# Edits to a minibinder against human Mucin-6

The starting design was an 85-residue minibinder modelled against human Mucin-6 (MUC6). All structures and binding effects described here were computed, and experiments might show otherwise.

Target sequence: GHCSLEGGSFVTTFDARPYRFHGTCTYILLQSPQLPEDGALMAVYDKSGVSHSETSLVAVVYLSRQDKIVISQDEVVTNNGEAKWLPYKTRNITVFRQTSTHLQMATSFGLELVVQLRPIFQAYVTVGPQFRGQTRGLCGNFNGDTTDDFTTSMGIAEGTASLFVDSWRAGNCPAALERETDPCS

Starting binder sequence: SMKRIWVWIIVEGDVMKIFEASDKIGEIAEELGVQVFMYLWNEDGKLVVVIWVEGDEEKVKEFVERVREILKELGAKVEVEEEEL

Backbone model:
């Protein structure tokens, strides 16, 4: 399964459903019982222009009971708040520079993250077949059916990306700013 | 010396009522200068609310105390798990 986060807050789910949203928050990208230590992958979005309708990815966070790995647009990789030299390795995770413009986080549990640092900060999430039907978040549920990929954190299938994305907030976001940047409320 | 910690707060109860408190919890986090994530998790078929907080030990402990009181007033069951970094 493949999920992509591309410029201008464009997302393509594991079931190949494309959508765009506007937001300046941290969102759950992927949750799954297949991720060890209560792991979750999160995406951080911020303003990319003069208005809140122009938002883009600025960081990807992997959070578990053991690790908080942050890969940010400033090209610094941290774990638990400490900057790390690459290649960086834990028991289950290796983060390394794939090319001059791309970083990769490879894992033993079937999650792979590739981050394009330049020219635009973008992320590509790959999961193995054991994740099929076992995912939640902005990347969808990986069940082969695009009609329910907009399933909220409460388990409700929505018809609009904005309600779906809003339900997956994981960070402290001012509610007024989110309402101002949602043109299809 | 300053010590940074993180804490996991696991909350069971009426999810809608718990998330009605999210703005207040966020304001407390900003006041205390701590980083917080608040989101739903499916634990063995049951939805729980996870609040993860990181920061200066004294500020995180104050955050936890204040947030626990808010959540208990909503009738939520609150479990706190401290992790050392």
């Amino acid at each position: 399964g493949h999920c992509s986060l591309e410029g201008g807050s464009f997302v393509t789910t594991f079931d190949a459903r494309p959508y765009r949203f506007h937001g300046t928050c941290t969102y759950i990208l992927l949750q799954s019982p297949q991720l060890p230590e209560d792991g979750a992958l999160m995406a951080v979005y911020d303003k990319s222009g003069v208005s809140h309708s122009e938002t883009s990815l600025v960081a990807v966070v992997y959070l578990s009971r053991q690790d908080k790995i942050v890969i940010s647009q400033d090209e610094v990789v941290t774990n638990n708040g400490e900057a790390k030299w690459l290649p960086y390795k834990t028991r289950n995770i290796t983060v390394f520079r794939q090319t001059s413009t791309h970083l990769q986080m490879a894992t033993s549990f079937g999650l792979e993250l590739v981050v394009q640092l330049r020219p635009i900060f973008q992320a590509y999430v790959t999961v193995g077949p054991q994740f099929r039907g076992q995912t939640r978040g902005l990347c969808g549920n990986f069940n082969g059916d695009t009609t329910d990929d907009f399933t909220t954190s409460m388990g409700i299938a929505e018809g609009t990306a904005s309600l779906f994305v809003d339900s997956w907030r994981a960070g402290n976001c001012p509610a007024a700013l989110e309402r101002e940047t949602d043109p299809c409320s | 010396s300053m010590k940074r910690i993180w804490v996991w707060i696991i909350v069971e109860g009426d999810v809608m009522k718990i998330f009605e408190a999210s703005d207040k919890i966020g304001e407390i986090a900003e006041e205390l200068g701590v980083q917080v994530f608040m989101y739903l998790w499916n634990e063995d078929g049951k939805l729980v609310v996870v609040i993860w907080v990181e920061g200066d030990e004294e500020k995180v402990k104050e955050f936890v105390e204040r947030v626990r009181e808010i959540l208990k007033e909503l009738g939520a069951k609150v479990e706190v798990e401290e992790e050392e970094l």

The binder's second strand ran along the target, forming backbone hydrogen bonds from M38 and L40 to target A170 and Q31. On that strand, F37 and Y39 together covered a largely nonpolar patch of target T26, I28, M42, L63 and A170. Binder tryptophans W6, W8 and W52 gathered around target L63, while binder carboxylates paired with target R65 and K68.

## 1. W8->S

The edit W8->S, in the binder's first strand, was predicted to be strongly deleterious. The indole had rested against target L63 and R65, a span that serine is probably too small to cover. The variant could not be placed reliably on the target, and the starting design remained the baseline.

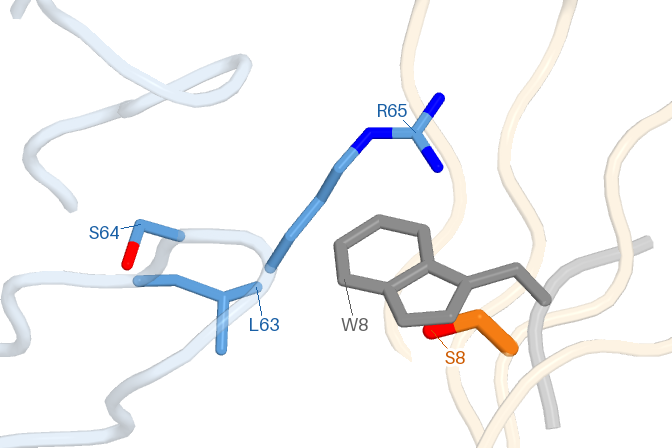
Binder W8->S beside target L63, S64 and R65, with the old side chain gray, the new one orange and target residues blue. Here and below, any dashes link polar atoms that lie close in one sampled model; the text counts only contacts that most of the models share.

## 2. N42->S

On the second strand, N42->S was predicted to be neutral and was not kept. Serine sat against target R136, which asparagine had only grazed. Elsewhere, binder W6 traded target L63 for N80, and binder E83 lost its salt bridge to target R65.

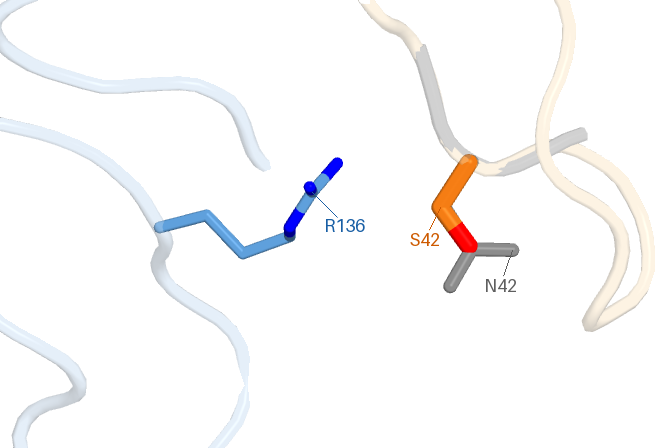
Binder N42->S next to target R136.

## 3. N42->R

With N42->R, the design scored about level with the baseline, which stood. Arginine contacted target R136, bringing two positive charges together, and binder L47 left target M154. New contacts, including binder V36 with target N172, may have offset these costs.

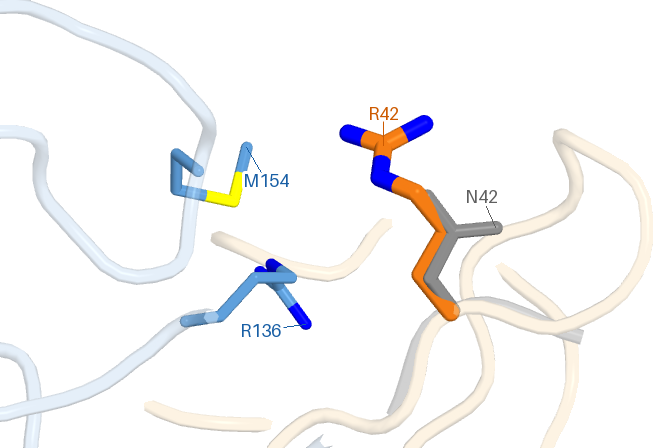
Binder N42->R with target R136 and M154.

## 4. N42->D

Predicted affinity rose with N42->D, which entered the baseline. Aspartate lay against target R136 more fully than asparagine had. Its negative charge may suit that neighbor, although no salt bridge formed and the tolerance of arginine argued against a strict charge requirement.

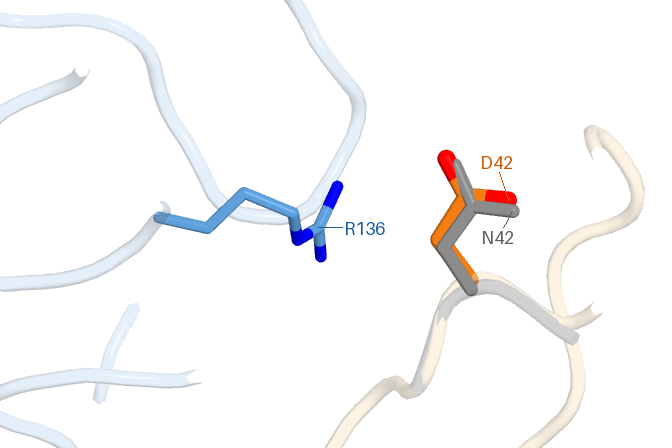
Binder N42->D beside target R136.

## 5. E30->S and E54->Q

Together, E30->S in the first helix and E54->Q in the third strand were predicted to destabilize the complex, and both were dropped. Binder position 30, previously without a steady partner, gained a hydrogen bond to target N172. However, the salt bridge from binder position 54 to target K68 became a hydrogen bond, and binder W6 lost contact with that lysine. Poorer pairing around target K68 plausibly outweighed the gain.

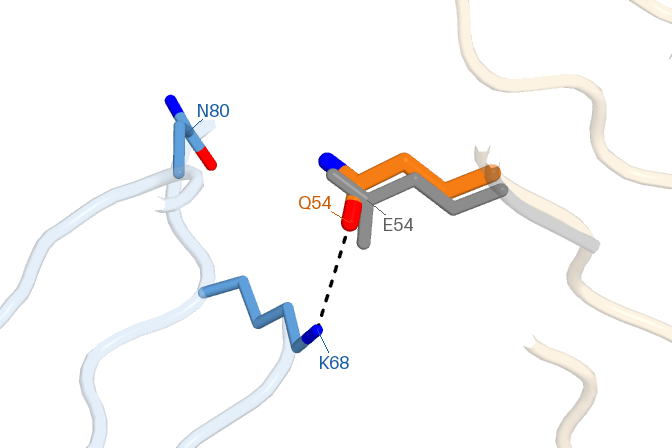
Binder E54->Q with target K68 and N80.

## 6. L40->M and W41->N

The second-strand pair L40->M and W41->N scored slightly below the baseline and was set aside. Methionine preserved leucine's backbone hydrogen bond to target Q31 and its contacts with target S153 and M154. Tryptophan had covered target Q31, D38 and G39, whereas asparagine only brushed target Q31 and R136. That lost coverage, or the approach of binder E43 to the similarly charged target D38, could explain the small decline.

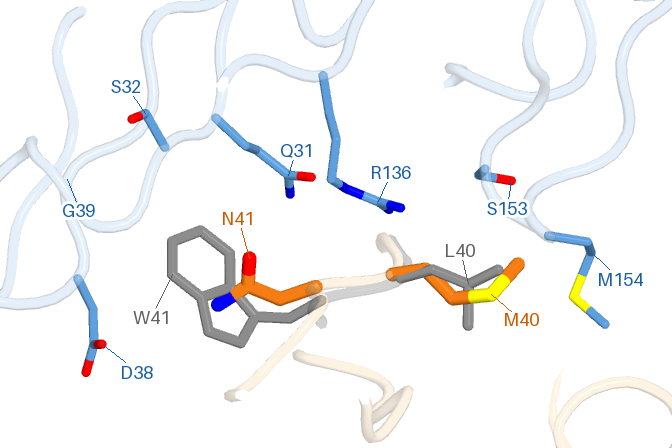
Binder L40->M and W41->N among target Q31, D38, G39, R136, S153 and M154.

## 7. M16->E and L40->I

Combining M16->E with L40->I was predicted to be beneficial, and both were carried forward. In the first helix, glutamate settled against target M154, which the binder's methionine had scarcely reached. Isoleucine retained leucine's interactions with target Q31, S153 and M154, and its beta-branched shape generally suits a strand. Either edit could have supplied the gain.

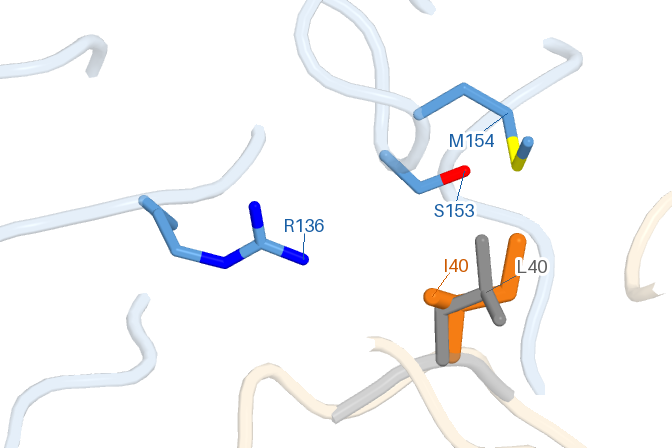
Binder L40->I with target R136, S153 and M154.

## 8. W6->R and F37->W

Predicted affinity hardly moved with W6->R and F37->W, so the baseline was unchanged. On the first strand, arginine gave up tryptophan's contacts with target D67 and K68, hydrogen-bonding to target N80 while placing its charge near that lysine. The larger ring at binder position 37 kept phenylalanine's partners and added target K68. The edits may have cancelled, or each may have mattered little.

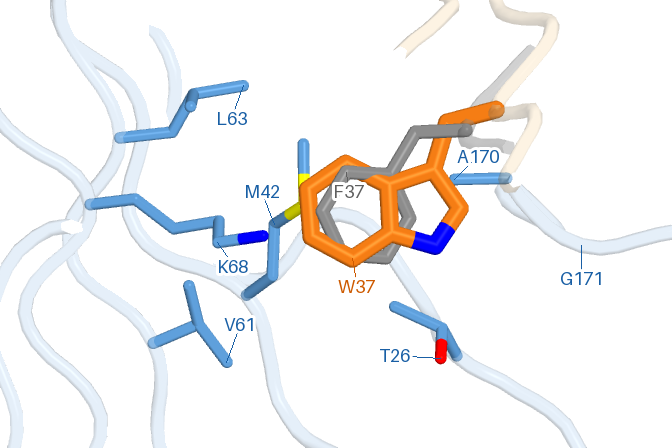
Binder F37->W among target T26, M42, L63, K68 and A170.

## 9. G26->Y and Q35->E

The edits G26->Y and Q35->E were predicted to stabilize the complex and joined the baseline. Where glycine in the first helix had merely skimmed target N172, tyrosine lay across target G171 and N172 and hydrogen-bonded to the former's backbone. On the second strand, glutamate turned a hydrogen bond with target K68 into a salt bridge. Both changes looked chemically favorable, but their contributions were not separated.

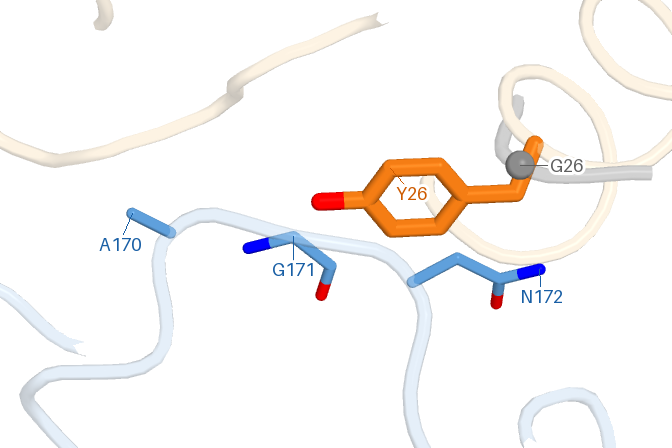
Binder G26->Y beside target A170, G171 and N172.

## 10. W8->D, Y26->N and W41->H

A variant carrying W8->D, Y26->N and W41->H was far less likely to bind, by the model, and was discarded. Aspartate lost tryptophan's contacts with target L63 and S64 and hardly reached target R65, despite their opposite charges. Asparagine still met target N172 but lost the hydrogen bond to target G171, and histidine made only marginal contact with target Q31 and D38. Shrinking these aromatic side chains probably removed too much buried surface, consistent with round 1.

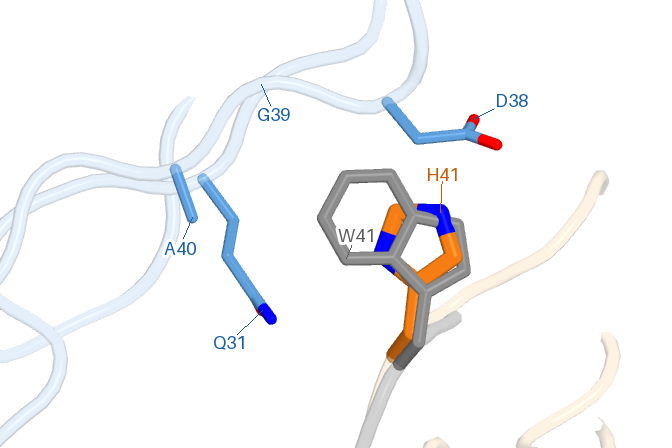
Binder W41->H near target Q31, D38, G39 and A40.

## 11. Y26->Q, W41->R and D42->A

With Y26->Q, W41->R and D42->A, the design scored above the baseline and replaced it. Glutamine hydrogen-bonded to the backbone of target N172 and C173, in place of tyrosine's bond to target G171. Arginine kept tryptophan's contacts with target Q31 and D38 and added a salt bridge to the latter, although it lay near the positive target R65. Alanine still touched target R136, so that contact needed no carboxylate. The new polar bonds may explain the gain, as may added contacts from binder E16 and F19 to target M154 and R169, respectively.

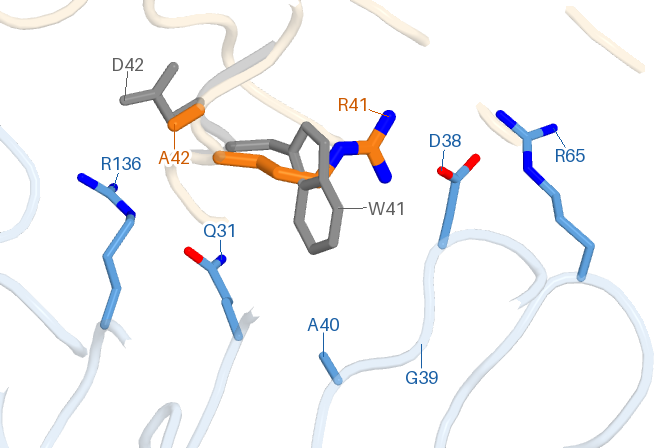
Binder W41->R and D42->A with target Q31, D38, R65 and R136.

## 12. D23->V and F37->L

Predicted affinity fell sharply with D23->V and F37->L, and neither was retained. In the first helix, aspartate had formed a salt bridge with target R179, whereas valine only grazed target R169. Leucine maintained phenylalanine's contacts with target T26, M42 and L63 but not K68, and binder W6 shifted from target Q66, D67 and K68 toward L63 and S64. The lost charge pair, the smaller side chain or both could have been responsible.

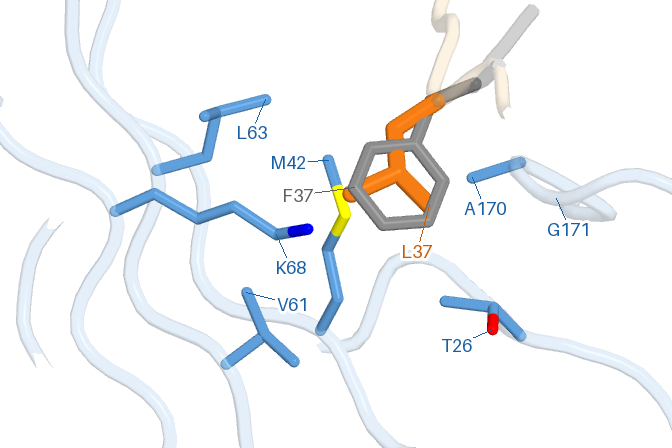
Binder F37->L among target T26, M42, L63 and K68.

## 13. R41->L and E81->K

The pair R41->L and E81->K was predicted to destabilize the complex severely, leaving the baseline in place. Leucine stayed against target Q31 but could not reproduce arginine's salt bridge to target D38. On the fourth strand, lysine replaced glutamate's salt bridge to target R65 with a meeting of positive charges. Disrupting both charge pairs was a likely cause of the decline.

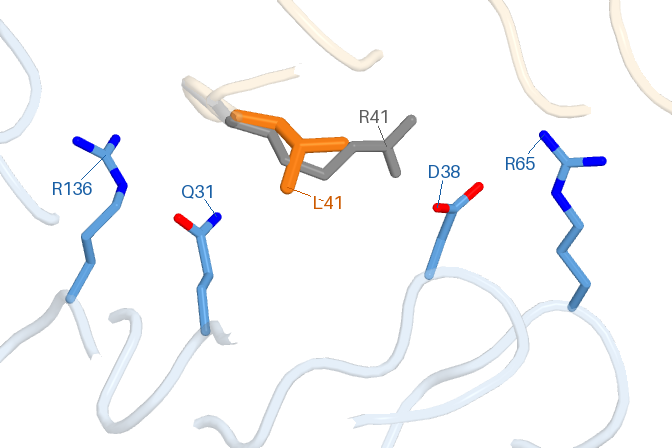
Binder R41->L with target Q31, D38, R65 and R136.

## 14. F19->W, Y39->W and R41->D

The combination of F19->W, Y39->W and R41->D scored far below the baseline and was not adopted. In the first helix, binder position 19 moved from target R169 to G171, while binder position 39 exchanged target A170 for L63. Aspartate paired with target R136, abandoning arginine's contacts with target Q31 and D38. Binder I40 also lost its backbone hydrogen bond to target Q31, suggesting that added bulk or reversed charge had unseated part of the second strand.

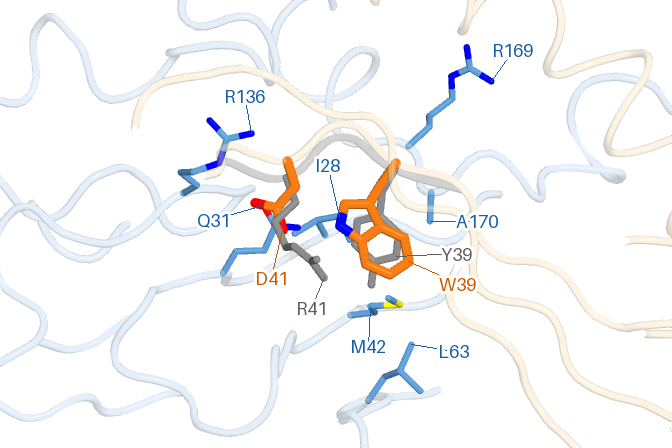
Binder Y39->W and R41->D among target I28, Q31, M42, L63, R136 and A170.

## The best design and what the predictions favored

The best design came from round 11, with predicted binding far above that of the start. Its net edits were M16->E, G26->Q, Q35->E, L40->I, W41->R and N42->A.

Final binder sequence: SMKRIWVWIIVEGDVEKIFEASDKIQEIAEELGVEVFMYIRAEDGKLVVVIWVEGDEEKVKEFVERVREILKELGAKVEVEEEEL

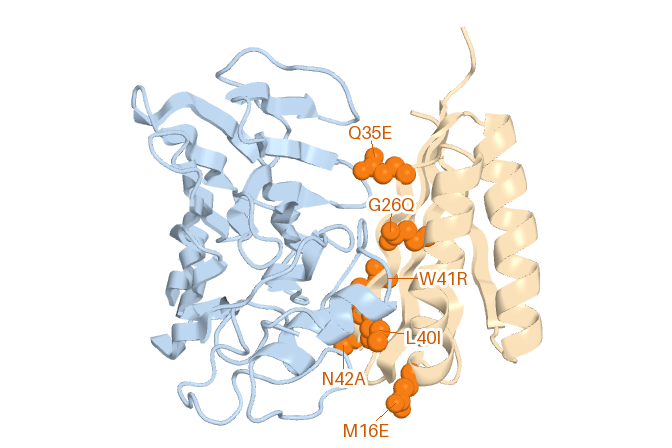
The final complex, with the target pale blue, the binder pale orange and side chains differing from the start as orange spheres.

The predictions favored a binder strand held by backbone hydrogen bonds from positions 38 and 40 to target A170 and Q31, with aromatic side chains at binder positions 37 and 39 over the nonpolar patch. Binder W8, against target L63 and R65, had the clearest individual support. Around this core, the preferred designs matched the target's charges: binder E35 and E54 with target K68, binder E81 with target R65, binder D23 with target R179, and binder R41 with target D38. They also used binder position 26 to hydrogen-bond to the target loop around N172, while binder position 42 tolerated varied side chains.

The predictions disfavored a small residue at binder position 8. With less certainty, because the edits came in groups, they also argued against leucine at binder position 37, tryptophan at binder position 39, and removing or reversing the binder's salt-bridging charges.